The target was a bacterial protein containing DUF497.

Target sequence: MLFLYHLDVEFEFDPQKNETNKEKHSIDFETVKKLWAGFSVEFAVEHPIENRFAIIGKIEGKFYTAIYTLREERIRIISCRRSRTKEIKLYEKNFQKTKNT

Starting nanobody, numbered sequentially along the chain: QVQLQESGGGLVQPGGSLRLSCAASGRIPSDNYMSWFRQAPGKEREFVAVAGSIGGYKFYADSVQGRFTVSRDDAKNTVYLQMNSLKPEDTAVYYCAIKILLDDGILVTYWGQGTQVTVSS

Predicted complex (target, then binder):
Amino acid sequence: MLFLYHLDVEFEFDPQKNETNKEKHSIDFETVKKLWAGFSVEFAVEHPIENRFAIIGKIEGKFYTAIYTLREERIRIISCRRSRTKEIKLYEKNFQKTKNT
Amino acid sequence: QVQLQESGGGLVQPGGSLRLSCAASGRIPSDNYMSWFRQAPGKEREFVAVAGSIGGYKFYADSVQGRFTVSRDDAKNTVYLQMNSLKPEDTAVYYCAIKILLDDGILVTYWGQGTQVTVSS
Repeated sequence: MLFLYHLDVEFEFDPQKNETNKEKHSIDFETVKKLWAGFSVEFAVEHPIENRFAIIGKIEGKFYTAIYTLREERIRIISCRRSRTKEIKLYEKNFQKTKNT
Repeated sequence: QVQLQESGGGLVQPGGSLRLSCAASGRIPSDNYMSWFRQAPGKEREFVAVAGSIGGYKFYADSVQGRFTVSRDDAKNTVYLQMNSLKPEDTAVYYCAIKILLDDGILVTYWGQGTQVTVSS
């Protein structure tokens, strides 16, 4: 986990899941990479088989939440959708000068 | 809650030196990582260096190893990047980032606005 902070961020993804995500959620995984280039909030997501993480951020004024895992120091993007209300509140709680309870 | 302000960019000749600074303000937990990234026109953002607040941890990208030095002043929540022996390929916008691990395993990443470094004769 700590080693991700100091490595070049490289991405991978399943092309079929990318197409399904684009059809279902109107965003492709190439665009989702932008979540790692701005303010973000991340946390571990419970998964029975592998370590998964959620990242919450904004792309062109809209909130997105992506699920990813780490494969040999690469970010494997699994899915991305518009953020839910609770996720937006978590983002805003930690963003500058935004204080919600 | 956290703002980053980079400074120290500019125009320099090949072989020259620059020192970048990035001051973090706001509520900064003592356990954090401050890092430098850069982005050249038409290229993806790439890691440059990182300094941890605990234990003096430092790490560099291969392309800058031996030429760049990262350091911190933890009392000021400020990270520095001393760039020596600059080359034209070091031309980029340099970004400061801070990663903060909060209670309950929440990781928050803040970015600065960037400072331009241009290496040209």

All structures and binding effects here are computed estimates that experiments would have to confirm.

The first round made Y57Q in CDR2 and T109Q in CDR3, and the predicted call was worse. Binder Y57 had no steady contact, while T109 formed a backbone hydrogen bond with target strand residue S40. Beta-branched threonine favors strands, so glutamine may have loosened that pairing, but the variant could not be placed reliably. The starting design remained the parent sequence.

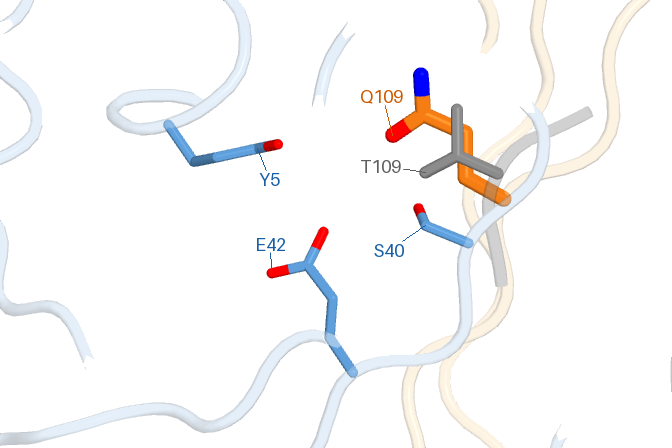
T109Q near target Y5, S40 and E42, with the old side chain gray, the new one orange and target residues blue. Each close-up shows one of several predicted models, with close polar atoms joined by dashes; the description keeps to bonds found in a majority of the models.

With S35R in CDR1 and K99R and G105A in CDR3, the binder was predicted to bind much less tightly. Binder K99 had rested against target Y5, G105 had grazed target E42 and F43, and S35 had no steady partner. All three side chains grew, so crowding was possible, but no reliable binding mode emerged.

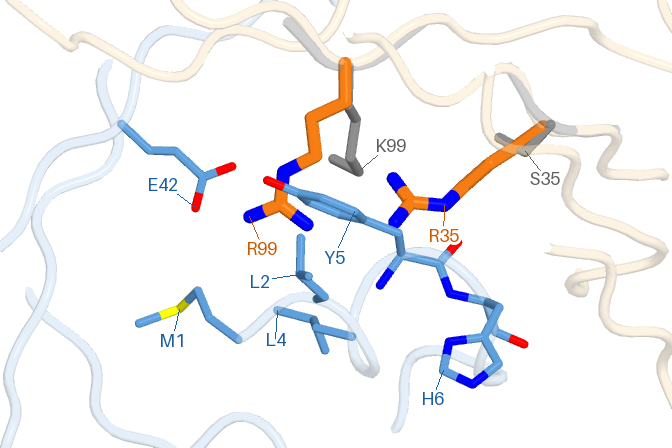
K99R and S35R, overlaid on the parent pose, near target L4, Y5, H6 and E42.

For F59S in CDR2 with K99N and I106W, predicted affinity decreased sharply. Binder F59 had brushed target L7, and I106 had packed against target F43. Tryptophan may have been too bulky there, though the variant also lost a ring and a positive charge, and its placement was uncertain.

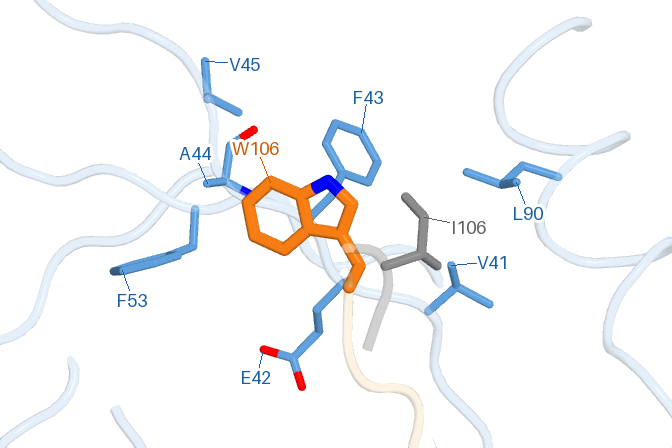
I106W, overlaid on the parent pose, near target V41, F43 and L90.

Versus the parent sequence, the S35M, V50N, I106V variant was probably the far weaker binder. V50, in CDR2, had only grazed target Y5. Valine at 106 offered less surface to target F43, but without a dependable model the cause stayed open.

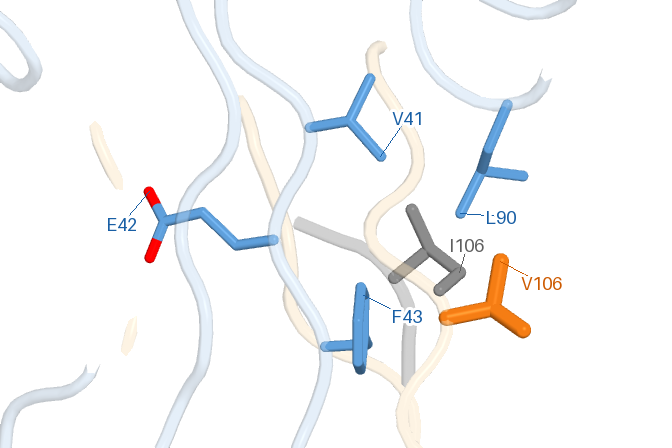
I106V near target V41, E42, F43 and L90.

The binder with Y33F in CDR1 and F59T was a comparable predicted hit. F33 kept the packing on target Y5 and added target L2, suggesting that the tyrosine hydroxyl was dispensable. T59 brushed target L7 as phenylalanine had. The parent sequence stayed unchanged.

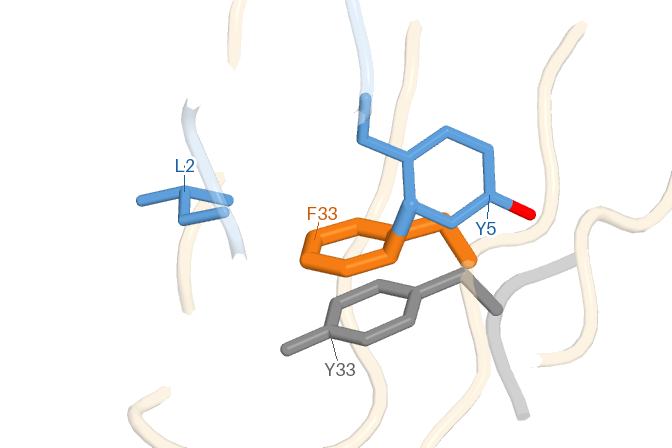
Y33F beside target L2 and Y5.

For F59K, K99E and L107I, the computed call was worse. Binder L107, in CDR3, had packed on target Y5 and E42 and paired its backbone with E42. Reversing the charge at 99 near that glutamate could have been repulsive, although no trustworthy pose was available to show it.

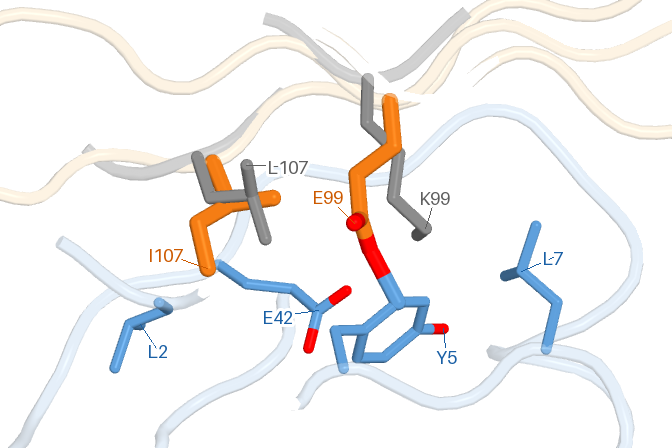
L107I and K99E near target Y5, L7 and E42.

With Y33I and V50T, the binder appeared in the prediction to bind much less tightly, and its position became uncertain. Both original residues had touched target Y5. Isoleucine branches close to the backbone and may have covered that ring poorly, but its effect could not be separated from that of V50T.

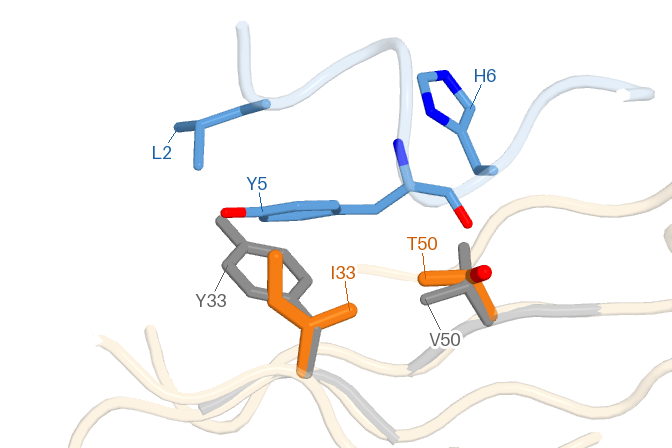
Y33I and V50T, overlaid on the parent pose, near target L2, Y5 and H6.

With Y33L and the CDR2 substitution K58T, predicted affinity increased. L33 still packed on target Y5, so this contact did not require an aromatic partner. Position 58 had no steady contact before or after, leaving the gain unexplained. Both substitutions entered the parent sequence.

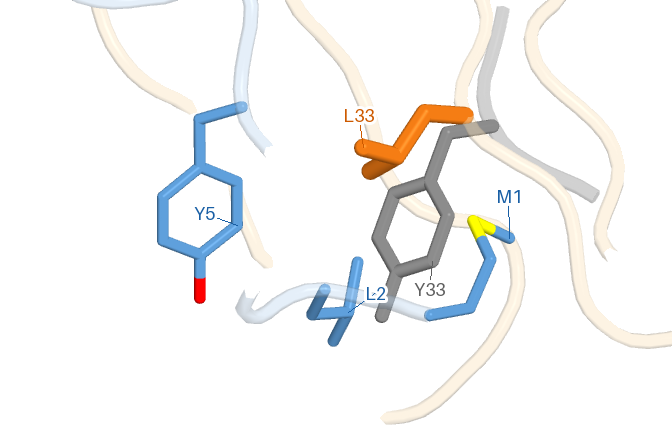
Y33L near target M1, L2 and Y5.

Against this new parent, the CDR3 variant L101Y, L102D was probably much the weaker binder. Binder L101 had packed on target M1, and L102 had grazed target N94. A larger ring and a new charge may have disturbed this nonpolar stretch, and no convincing complex was found.

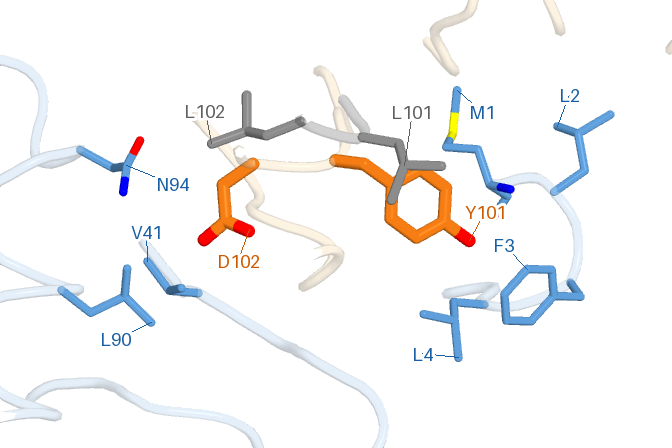
L101Y and L102D, overlaid on the parent pose, near target M1, F3 and N94.

The binder with I100K alone was a weaker predicted hit. This CDR3 isoleucine had no steady target contact, and lysine merely brushed target Y5. The contacts did not explain the loss, though isoleucine may have supported the loop's shape.

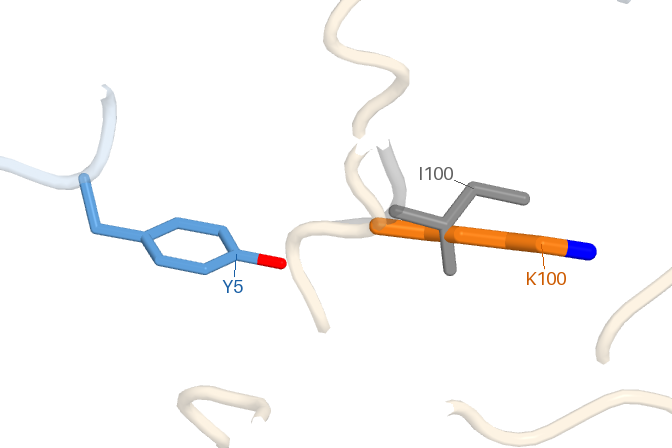
I100K beside target Y5.

For G105K alone, the predicted call was better. K105 kept light contact with target E42 and F43 and also grazed target F3 and A44. Elsewhere, binder K99 switched its salt bridge from target E42 to D8, and L101 gained packing on target F3. The benefit may therefore have come from a resettling of the loop. G105K was carried forward.

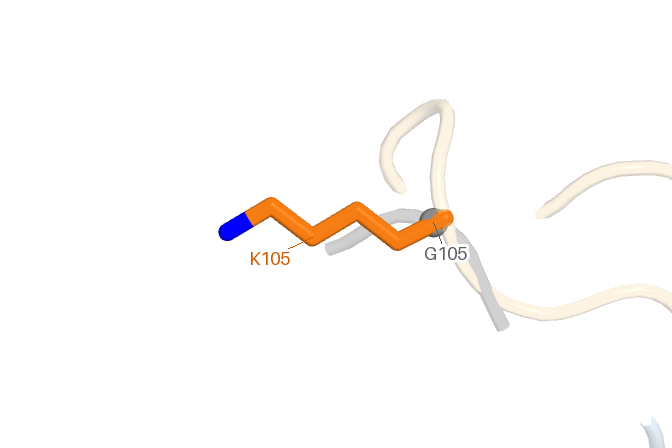
G105K, with no target residue close enough to be drawn.

With D31L in CDR1, K99V and L102Q, the binder was expected to bind far less tightly. Binder D31 had skimmed target M1, L4 and Y5, while K99 had bonded to the backbone of target H6 and paired with D8. Valine could supply neither interaction, a plausible cost in a variant that had no reliable pose.

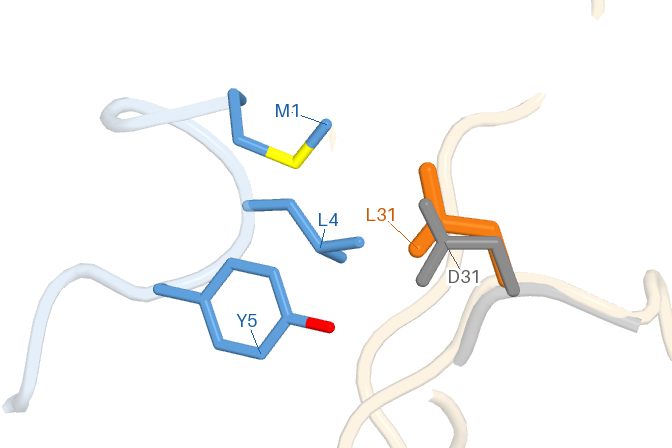
D31L, overlaid on the parent pose, near target M1, L4 and Y5.

The I106L, Y110L variant's computed affinity decreased greatly. L106 kept target F43 and added L90. In CDR3, L110 kept target F39 and reached T98, but lost the tyrosine's hydrogen bond to the backbone of target N94. That bond may have mattered more than the added packing, although neither substitution was tested alone.

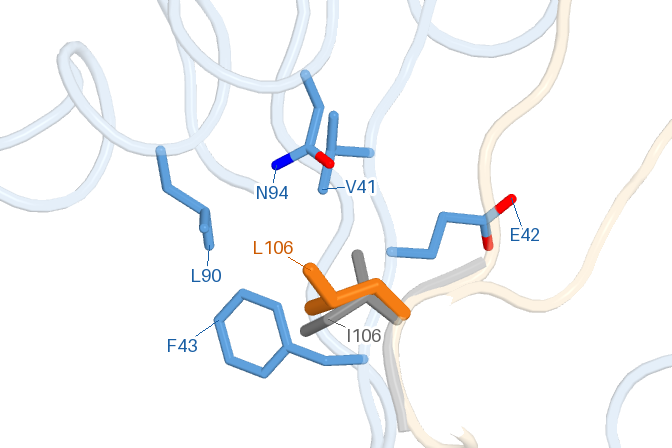
I106L near target F43, L90 and N94.

Versus the parent sequence, the I54F, K99I, I106L variant was probably far weaker, with no dependable placement. I54, in CDR2, had only brushed target Y5. Isoleucine at 99 again removed the charge facing target D8, while leucine again replaced the isoleucine against target F43. Either could have contributed.

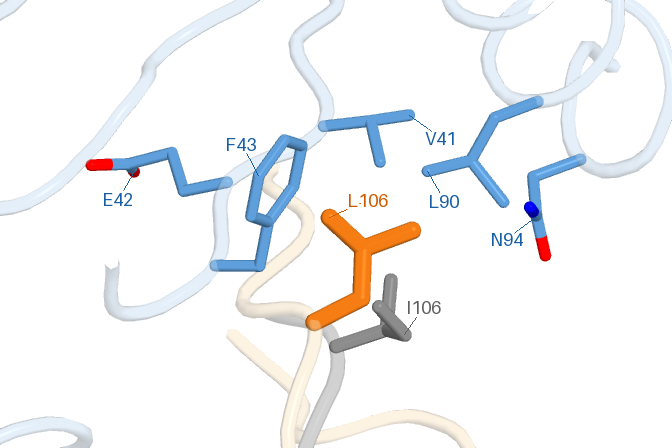
I106L, overlaid on the parent pose, near target V41, F43 and L90.

The binder with I54E, Y57F and L107R was a stronger predicted hit. R107 kept leucine's packing and its backbone pairing with target E42, added hydrogen bonds to the backbones of target F3, L4 and H6, and formed salt bridges with target D8 and E42. A long side chain with a charged, hydrogen-donating tip plausibly suited this acidic site. However, binder F57 also extended its packing from target Y5 to L7, L101 gained target L4, and E54 drew away from target Y5, so the credit could not be assigned. All three substitutions were kept.

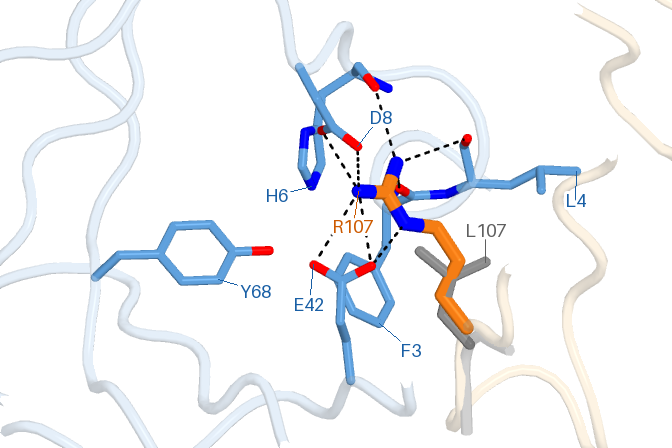
L107R among target F3, L4, H6, D8 and E42.

For L102F, I106V and R107Q, the computed call was much worse. Q107 kept the backbone pairing with target E42 and packed on target L2, but lost both salt bridges and arginine's other hydrogen bonds, a likely cost. V106 touched less of the target, and F102 still only grazed target N94. Binder F57 and F59 also lost their packing on target L7, and framework F47 lost target V9, although binder F37 and L101 found new contacts.

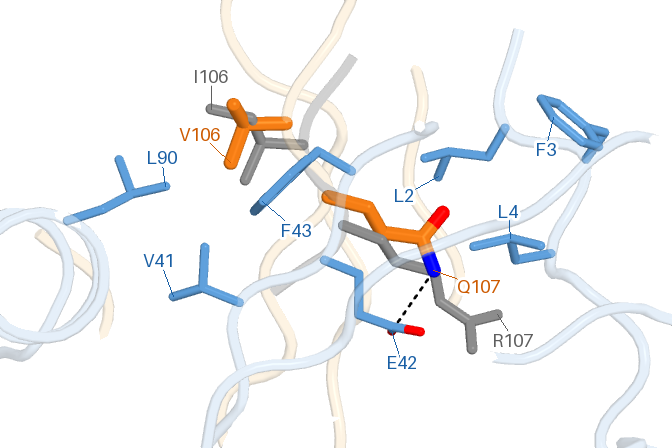
R107Q and I106V near target L2, F3, E42 and F43.

With L33T, K99F and V108L, the binder was predicted to bind much less tightly and could not be positioned with confidence. Binder L33 had covered target L4 and Y5, K99 had paired with target D8, and V108 in CDR3 had nestled against target F39, V41 and N94. The variant thus altered two hydrophobic contacts and removed a charge at once.

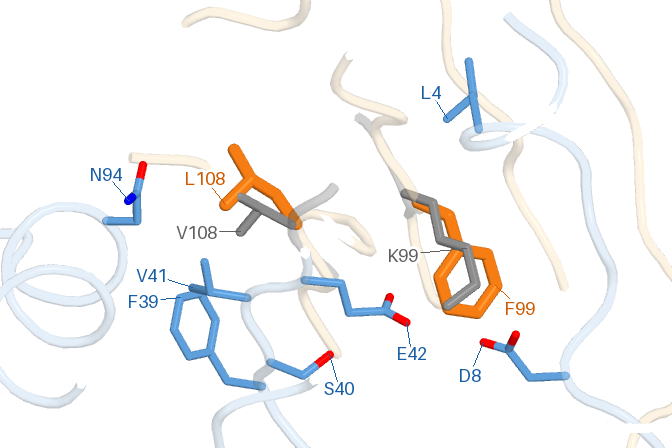
V108L and K99F, overlaid on the parent pose, near target D8, F39 and V41.

For the CDR2 substitutions V50N, F57Y and F59Y, predicted affinity increased. N50 brushed target L7 as valine had, the restored Y57 made no steady contact, and Y59 touched L7 more lightly than phenylalanine. Binder R107 also lost its packing on target H6 and its salt bridge with D8. These thinner contacts did not explain the gain. All three substitutions were kept.

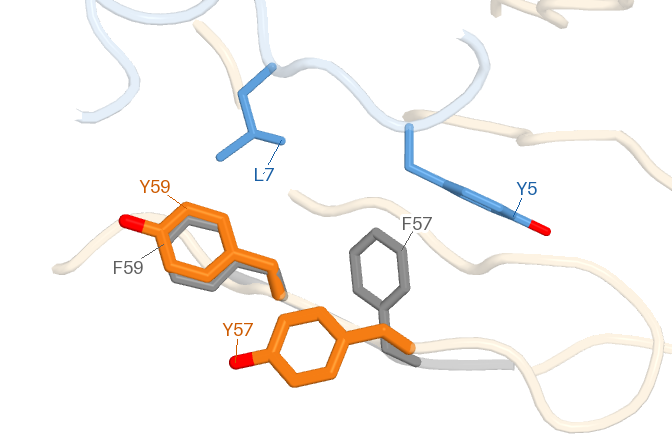
F57Y and F59Y near target Y5 and L7.

That variant was the best overall, with a confidently modelled interface and much stronger predicted binding than the start. It carried Y33L, V50N, I54E, K58T, F59Y, G105K and L107R.

Final sequence: QVQLQESGGGLVQPGGSLRLSCAASGRIPSDNLMSWFRQAPGKEREFVANAGSEGGYTYYADSVQGRFTVSRDDAKNTVYLQMNSLKPEDTAVYYCAIKILLDDKIRVTYWGQGTQVTVSS

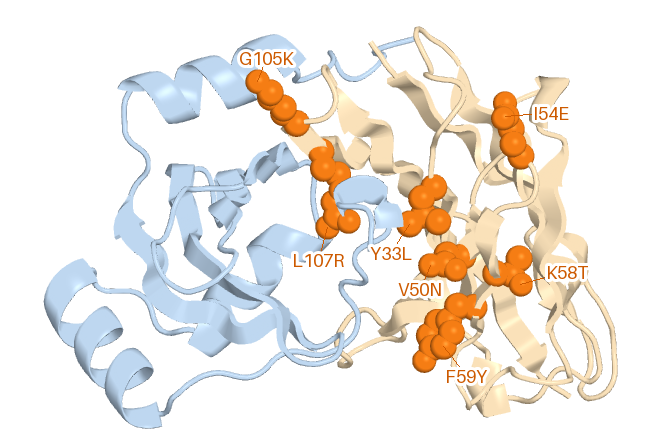
The final complex, with the target pale blue, the binder pale orange and side chains that differ from the start as orange spheres.

The predictions favored a CDR3 that paired with the target's strand, through backbone bonds from binder 107 to target E42 and from 109 to S40. Positive side chains suited the nearby acids, with binder K99 facing target D8 and R107 bridging E42 while bonding to the backbones of target F3, L4 and H6. Lysine was also favored over glycine at binder 105.

Around these, the models favored hydrophobic packing: binder L33 on target Y5, L101 on F3, V108 on F39 and V41, and Y110 on F39, with a hydrogen bond to the N94 backbone. The framework contributed too, with binder V2 and Q3 at target Q96, F47 at V9, and R45 and W111 at A37 and G38. CDR2 touched the target only lightly and accepted polar residues.

The predictions argued against lysine at binder 100 and against replacing K99 or I106. Every variant that changed either of those two fared worse, though always alongside other substitutions. They also counselled caution about giving up the polar groups of R107 or Y110.